# Reshaping a minibinder against an archaeal DUF2190 protein

A phenylalanine sits on a strand of the DUF2190 family protein from an Altiarchaeales archaeon, amid a site built largely of loops. Across it lies a 65-residue minibinder with two helices. All structures and binding effects described here come from computation, not measurement.

Target sequence: MVFIPRDPVVQNQFLVHDSSKGTTATAGAAVSLSASEKVETVSGSNTKPYGFLMQNVKAESSAHPTGFQLPGDLGSSDAFTGDPVGVAHLGLYDTTHYDTTQTYTAGDQLQVAADGKVTPSGSGNELHSDVVAVAQNTLDSNAVSAGRNLRIKLLI

Starting binder: SLRRLYWRIRQQLLQLQIQIKYYYYRIKEDPYDYYYYYDRRKLQELQQQYRPLYQLAQQVWRQMR

That phenylalanine is the target's F14. The binder's first helix runs over it and reaches the target's N-terminal stretch, while the second meets the loop holding H64 and F68. At each step, a script applies two swaps to the best design so far, and the result is compared with that design. Swaps are discarded unless noted.

## Step 1: E29->Y + W61->Y

This pair is predicted to weaken binding. Binder E29, on the first helix, forms salt bridges with the target's R6 and R151, which a neutral tyrosine cannot replace. On the second helix, Y61 gains hydrogen bonds to target E60 and H64 but gives up the tryptophan's packing on S62 and A63. The lost charge pairing is a plausible cause.

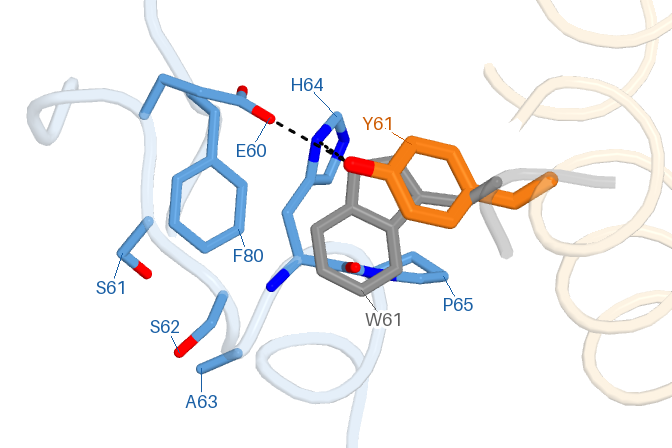
W61->Y near target E60 and H64, with the old side chain gray, the new one orange and target residues blue. Dashes in these pictures mark polar contacts in a single prediction; some don't hold up in repeat predictions, and the text doesn't count them.

## Step 2: I18->T + K21->R

The variant underperforms in silico. Midway along the first helix, I18 lies against target P5 and M54; the smaller, more polar threonine trades M54 for V9. Arginine at 21 rests on target P5 but lacks the lysine's hydrogen bond to S77. Either loss could matter.

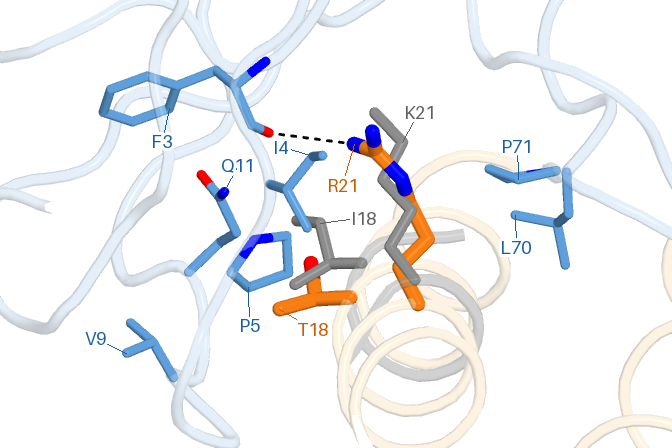
K21->R and I18->T near target F3, P5 and V9.

## Step 3: Q11->R + Y50->V

Together these swaps are predicted to improve binding, and both are kept. Binder R11 covers target F14 and P84 as the glutamine did, and arginine's long chain and flat, charged tip can suit an aromatic neighbor. V50, on the second helix, still touches target F68 but loses the tyrosine's backbone hydrogen bond. Binder Q15 gains a hydrogen bond to target N12, yet the contacts offer no clear explanation for the gain.

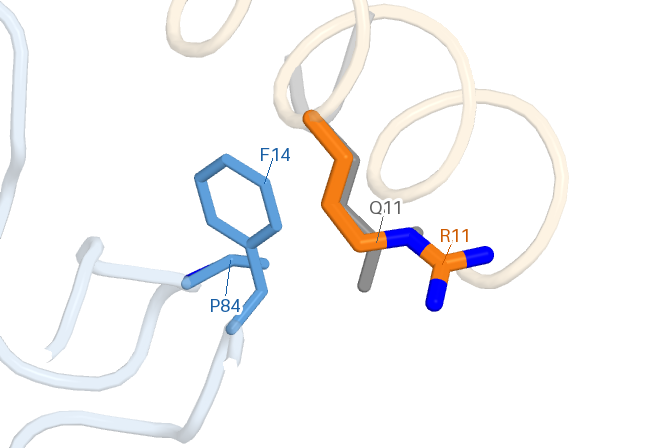
Q11->R beside target F14 and P84.

## Step 4: L14->F + E29->K

This design is expected to be a much weaker binder. Binder L14 nestles against target F14, Q55 and D78. A phenylalanine there reaches N12, M54 and G86, and the binder shifts, perhaps to accommodate the ring. Meanwhile, K29 puts a positive charge beside the target's R6 and R151, turning attraction into likely repulsion.

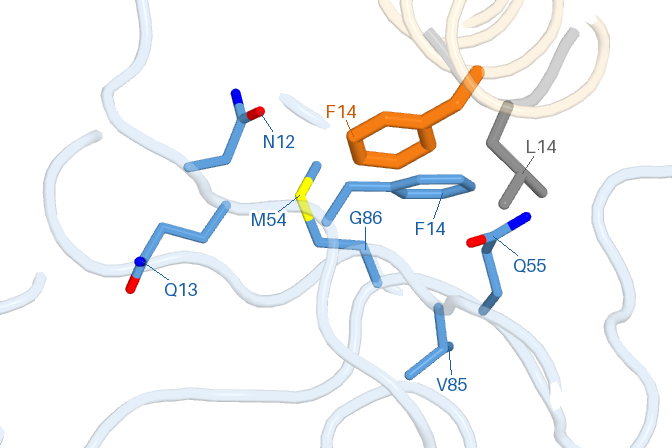
Binder L14->F among target N12, F14, M54 and Q55.

## Step 5: Y22->T + Y25->F

Binding is predicted to weaken sharply. Binder Y22 spreads across the target's P5, R6, D7 and P8, whereas the short threonine reaches only D7 and P8. F25 preserves the tyrosine's contact with target I4, so suspicion falls mainly on the reduced coverage at 22.

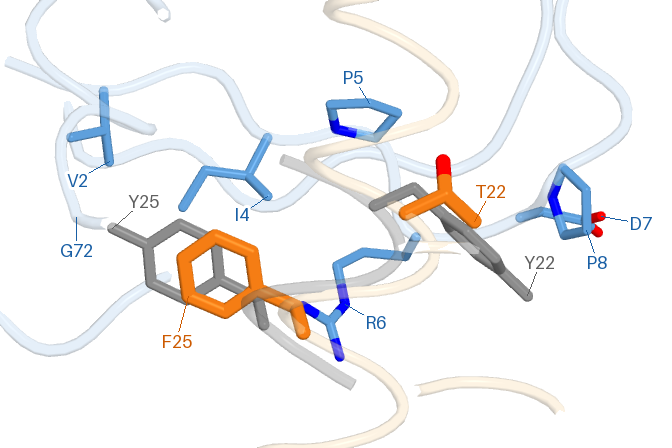
Y22->T and Y25->F along target I4 through P8.

## Step 6: Y6->F + Y22->F

Removing these two hydroxyls is predicted to impair binding. Near the start of the first helix, binder Y6 loses its hydrogen bond to target H64, and the new ring settles on F68. F22 covers the same target residues as the tyrosine, so the contacts point more toward position 6, without ruling out a role for the hydroxyl at 22.

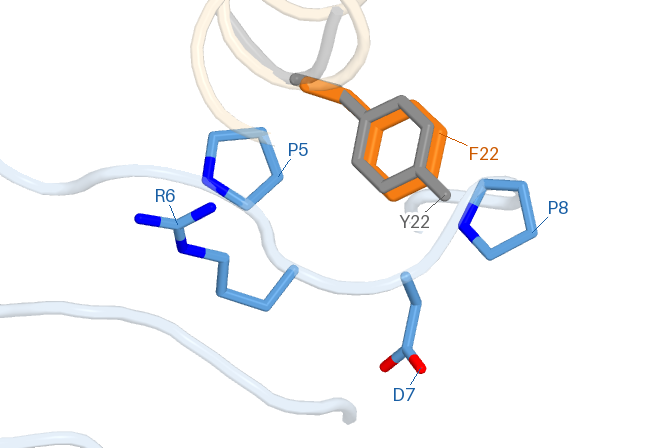
Y22->F against target P5, R6, D7 and P8.

## Step 7: L14->K + Q17->L

The variant underperforms badly in silico. No reliable bound arrangement emerges, so its contacts are unknown. Lysine brings a charge to where leucine lay against the target's F14, and leucine at 17 cannot make the glutamine's hydrogen bond to target D78. Both may be chemical mismatches.

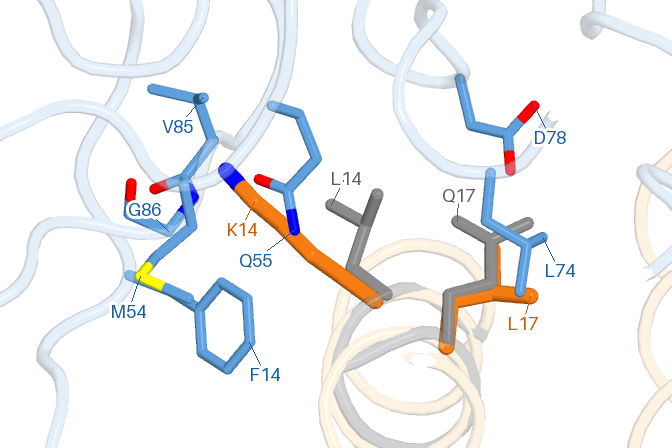
L14->K and Q17->L near target F14, Q55 and D78, with the variant laid onto the earlier design's pose.

## Step 8: L14->V + V50->F

A far weaker binder is expected here. The shorter valine at 14 touches target F14 and F68 but no longer Q55 or D78. Binder F50 extends from target F68 to Q69 and L70, while binder R3 and W7 lose their hold on target D83. Less bulk on one helix and more on the other may seat the binder poorly.

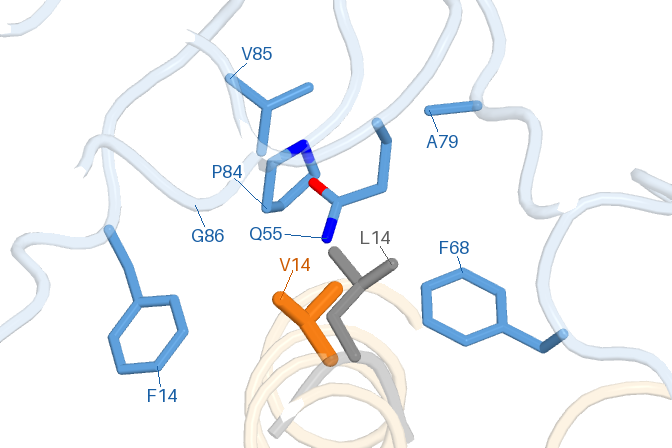
Binder L14->V near target F14, Q55 and F68.

## Step 9: E29->R + Y54->R

The two arginines are predicted to weaken binding. Binder R29 forfeits the salt bridges and sits near the like-charged target R151. On the second helix, R54 stays against target F68 and adds a hydrogen bond to its backbone, which apparently does not make up the difference.

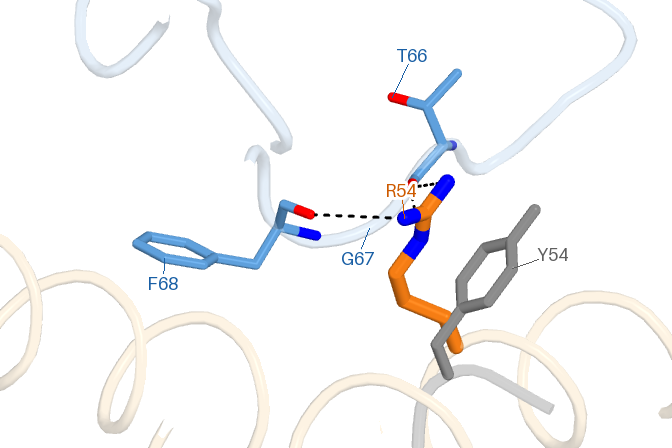
Y54->R beside target T66, G67 and F68.

## Step 10: W7->M + R11->Q

Predicted binding is essentially unchanged, and the swaps are not kept. Methionine at 7 still lies on target D83 and P84, without the tryptophan's V16 contact or hydrogen bond to D83. Binder Q11 keeps target F14 but lets go of P84. This patch seems fairly tolerant, and the arginine from step 3 may not be essential.

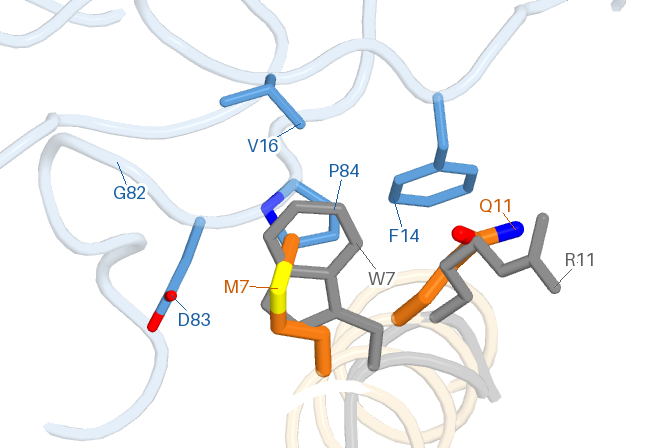
W7->M and R11->Q near target F14, V16, D83 and P84.

## Step 11: Y22->M + A57->K

These swaps are predicted to impair binding severely. The flexible methionine at 22 touches target P5, D7 and P8 but misses R6, and it offers the prolines no flat ring. On the second helix, K57 only grazes target H64 and P65, where alanine made no steady contact, so it appears to add little.

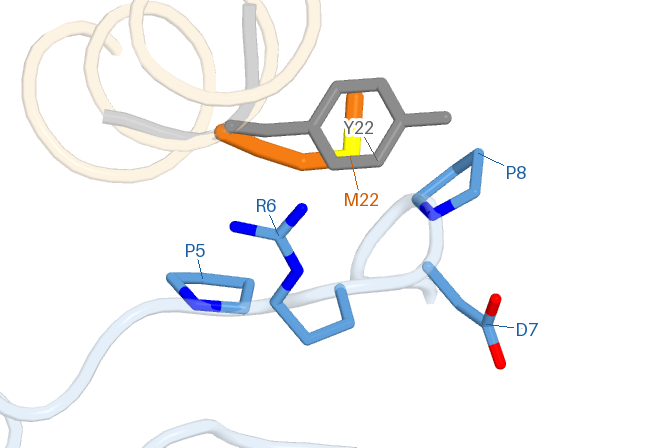
Y22->M alongside target P5 through P8.

## Step 12: R3->Y + L14->Q

This combination underperforms in silico. Binder R3 gives up a salt bridge with target D83 for a tyrosine that just brushes G82, although binder R10 takes over the pairing. Glutamine at 14 retains only target F14, suggesting that a polar side chain fills the leucine's place less well.

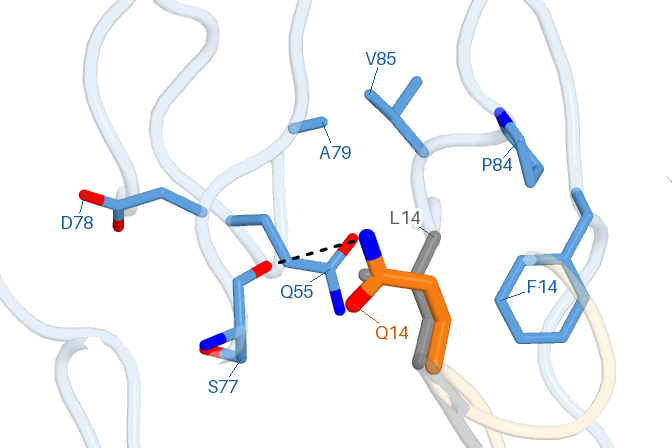
Binder L14->Q near target F14, Q55 and D78.

## Step 13: Y25->M + E29->K

The prediction is for much weaker binding. The complex cannot be modelled with confidence, leaving only the old contacts to reason from. Methionine removes the ring that rested on target I4, and lysine again reverses the charge that paired with the target's R6 and R151.

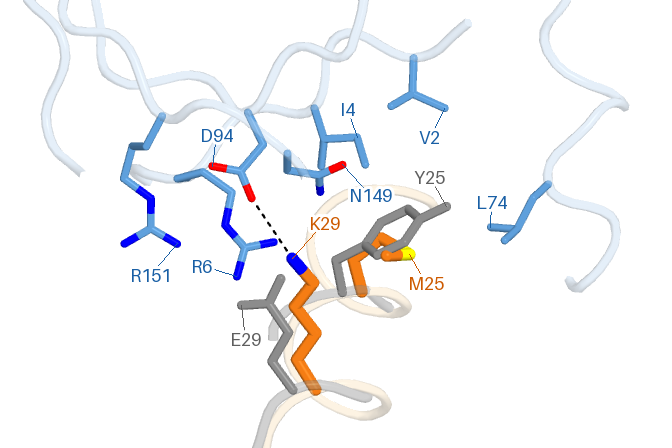
E29->K and Y25->M near target I4, R6 and R151.

## Step 14: W61->K + R65->Q

This pair is predicted to strengthen binding, and both swaps carry forward. Near the end of the second helix, W61 lay on target H64 and P65; the lysine instead forms a salt bridge with target E60. The binder's terminal residue makes no steady contact as either arginine or glutamine. The new charge pair is the likelier explanation, though it is not tested alone.

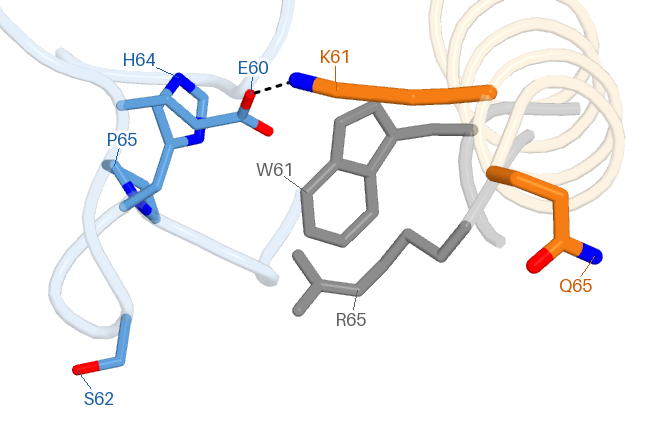
W61->K and R65->Q near target E60, H64 and P65.

## Step 15: I18->F + R51->I

The result is expected to be a far weaker binder. I18 now sits against target F14 and M54. Phenylalanine reaches further, to V10, N12, Q55 and G86, but the binder shifts and its W7 and R10 lose hydrogen bonds to target D83 and D78. Binder position 51 has no steady contact either way, so the ring at 18 may simply be too bulky.

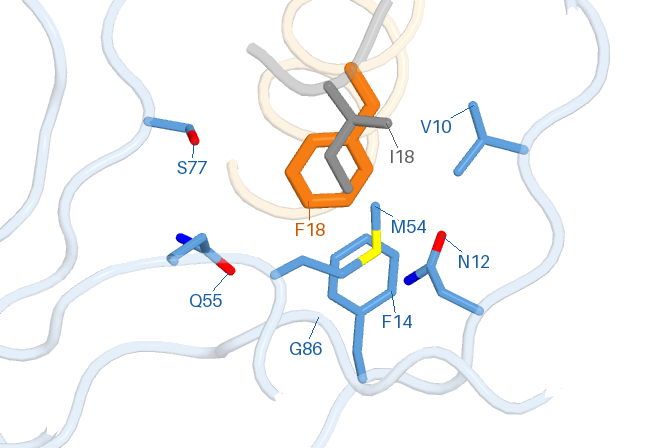
I18->F among target V10, N12, F14 and M54.

## Step 16: Y6->R + Y32->D

Binding is predicted to weaken. Binder Y6 by now only skims the target, and arginine there forms salt bridges with target E60 and D83. However, binder W7, Q17 and K21 lose hydrogen bonds to target D83, Q55 and F3, respectively, which may outweigh the gain. Position 32, in the binder's loop, has no steady contact before or after.

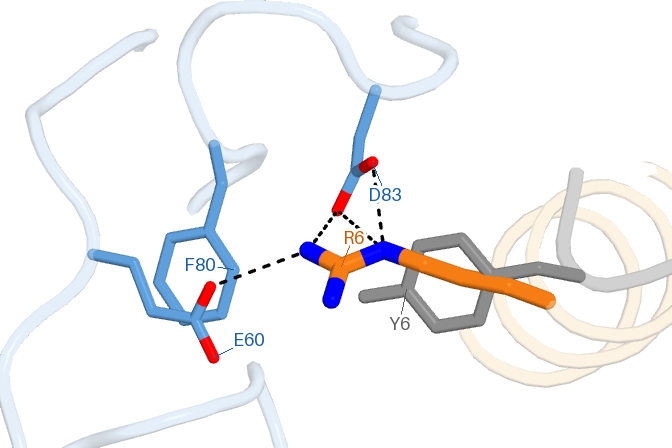
Binder Y6->R near target E60, F80 and D83.

## Step 17: R11->M + I18->R

The design underperforms in silico. Binder M11 preserves the packing on target F14 and P84. Arginine at 18 hydrogen bonds to target Y93 and the V10 backbone but leaves F14 and M54, and those polar links may be poor payment for the lost hydrophobic fit.

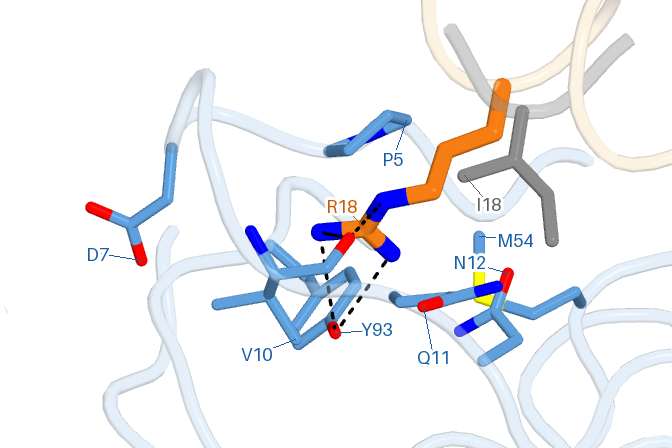
I18->R near target P5, V10, M54 and Y93.

## Step 18: K21->T + V50->F

These swaps are predicted to weaken binding greatly. Binder K21 donates hydrogen bonds to the backbone of target F3 and M54; threonine, apparently too short, keeps only the P5 contact. Binder F50 adds target L70 to F68, but the whole binder shifts and its W7 leaves target D83.

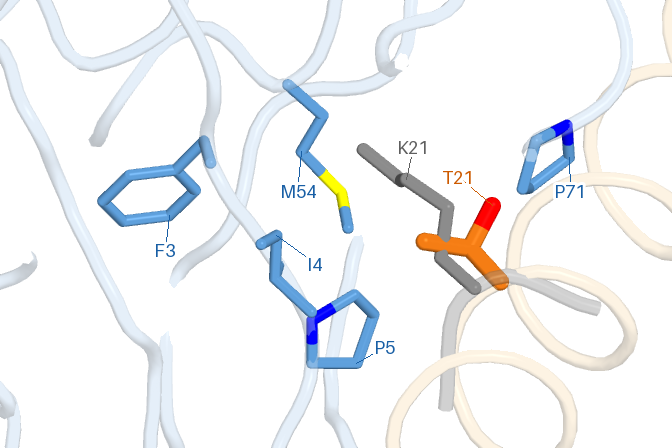
K21->T near target F3, P5 and M54.

## Step 19: L14->V + V50->F

Repeated on the updated design, the pair from step 8 again underperforms by a wide margin in silico. Binder V14 holds target F14 and Q55 but loses A79, and F50 touches only target F68, as valine did. Binder W7 and R10 lose hydrogen bonds to target D83 and D78, again hinting at poorer seating.

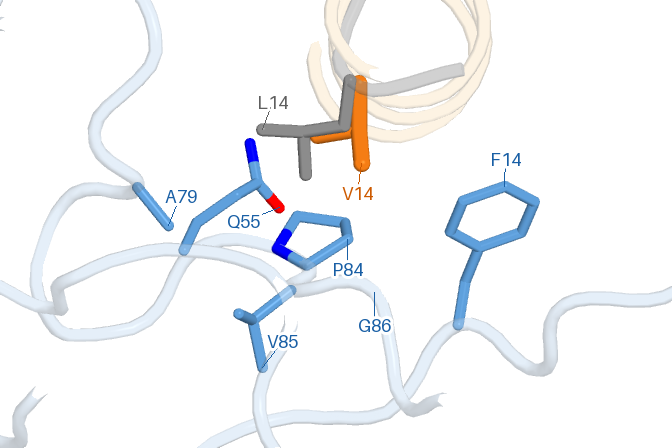
Binder L14->V near target F14, Q55 and A79.

## What the target wants

The best design overall comes from step 14 and carries Q11->R + Y50->V + W61->K + R65->Q. It is expected to be a much stronger binder than the start, and its interface is modelled with confidence.

Final binder: SLRRLYWRIRRQLLQLQIQIKYYYYRIKEDPYDYYYYYDRRKLQELQQQVRPLYQLAQQVKRQMQ

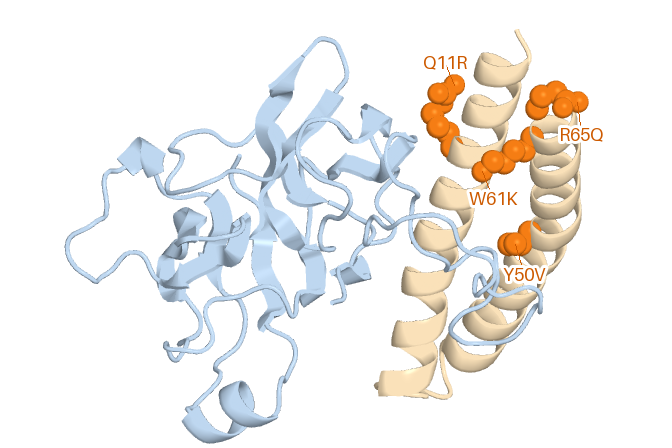
The final complex, with the target pale blue, the binder pale orange and side chains that differ from the start as orange spheres.

Because swaps came in pairs, preferences at single positions are inferences. The predictions favor an interface carried by the first helix, with medium-sized aliphatic side chains, L14 and I18, against the target's F14, Q55 and M54. Every variant with a smaller, bulkier or more polar residue at either position fared worse. Further along, they favor binder K21 reaching the target's backbone, tyrosines at 22 and 25 covering target I4 through P8, and an acidic E29 facing target R6 and R151. Binder positions 7 and 11 look more forgiving.

On the second helix, the predictions favor a small valine at 50 against target F68 and a lysine at 61 paired with target E60. They argue against a positive charge at 29, against phenylalanine at 14, 18 or 50, and against new contacts that come at the price of unseating the first helix.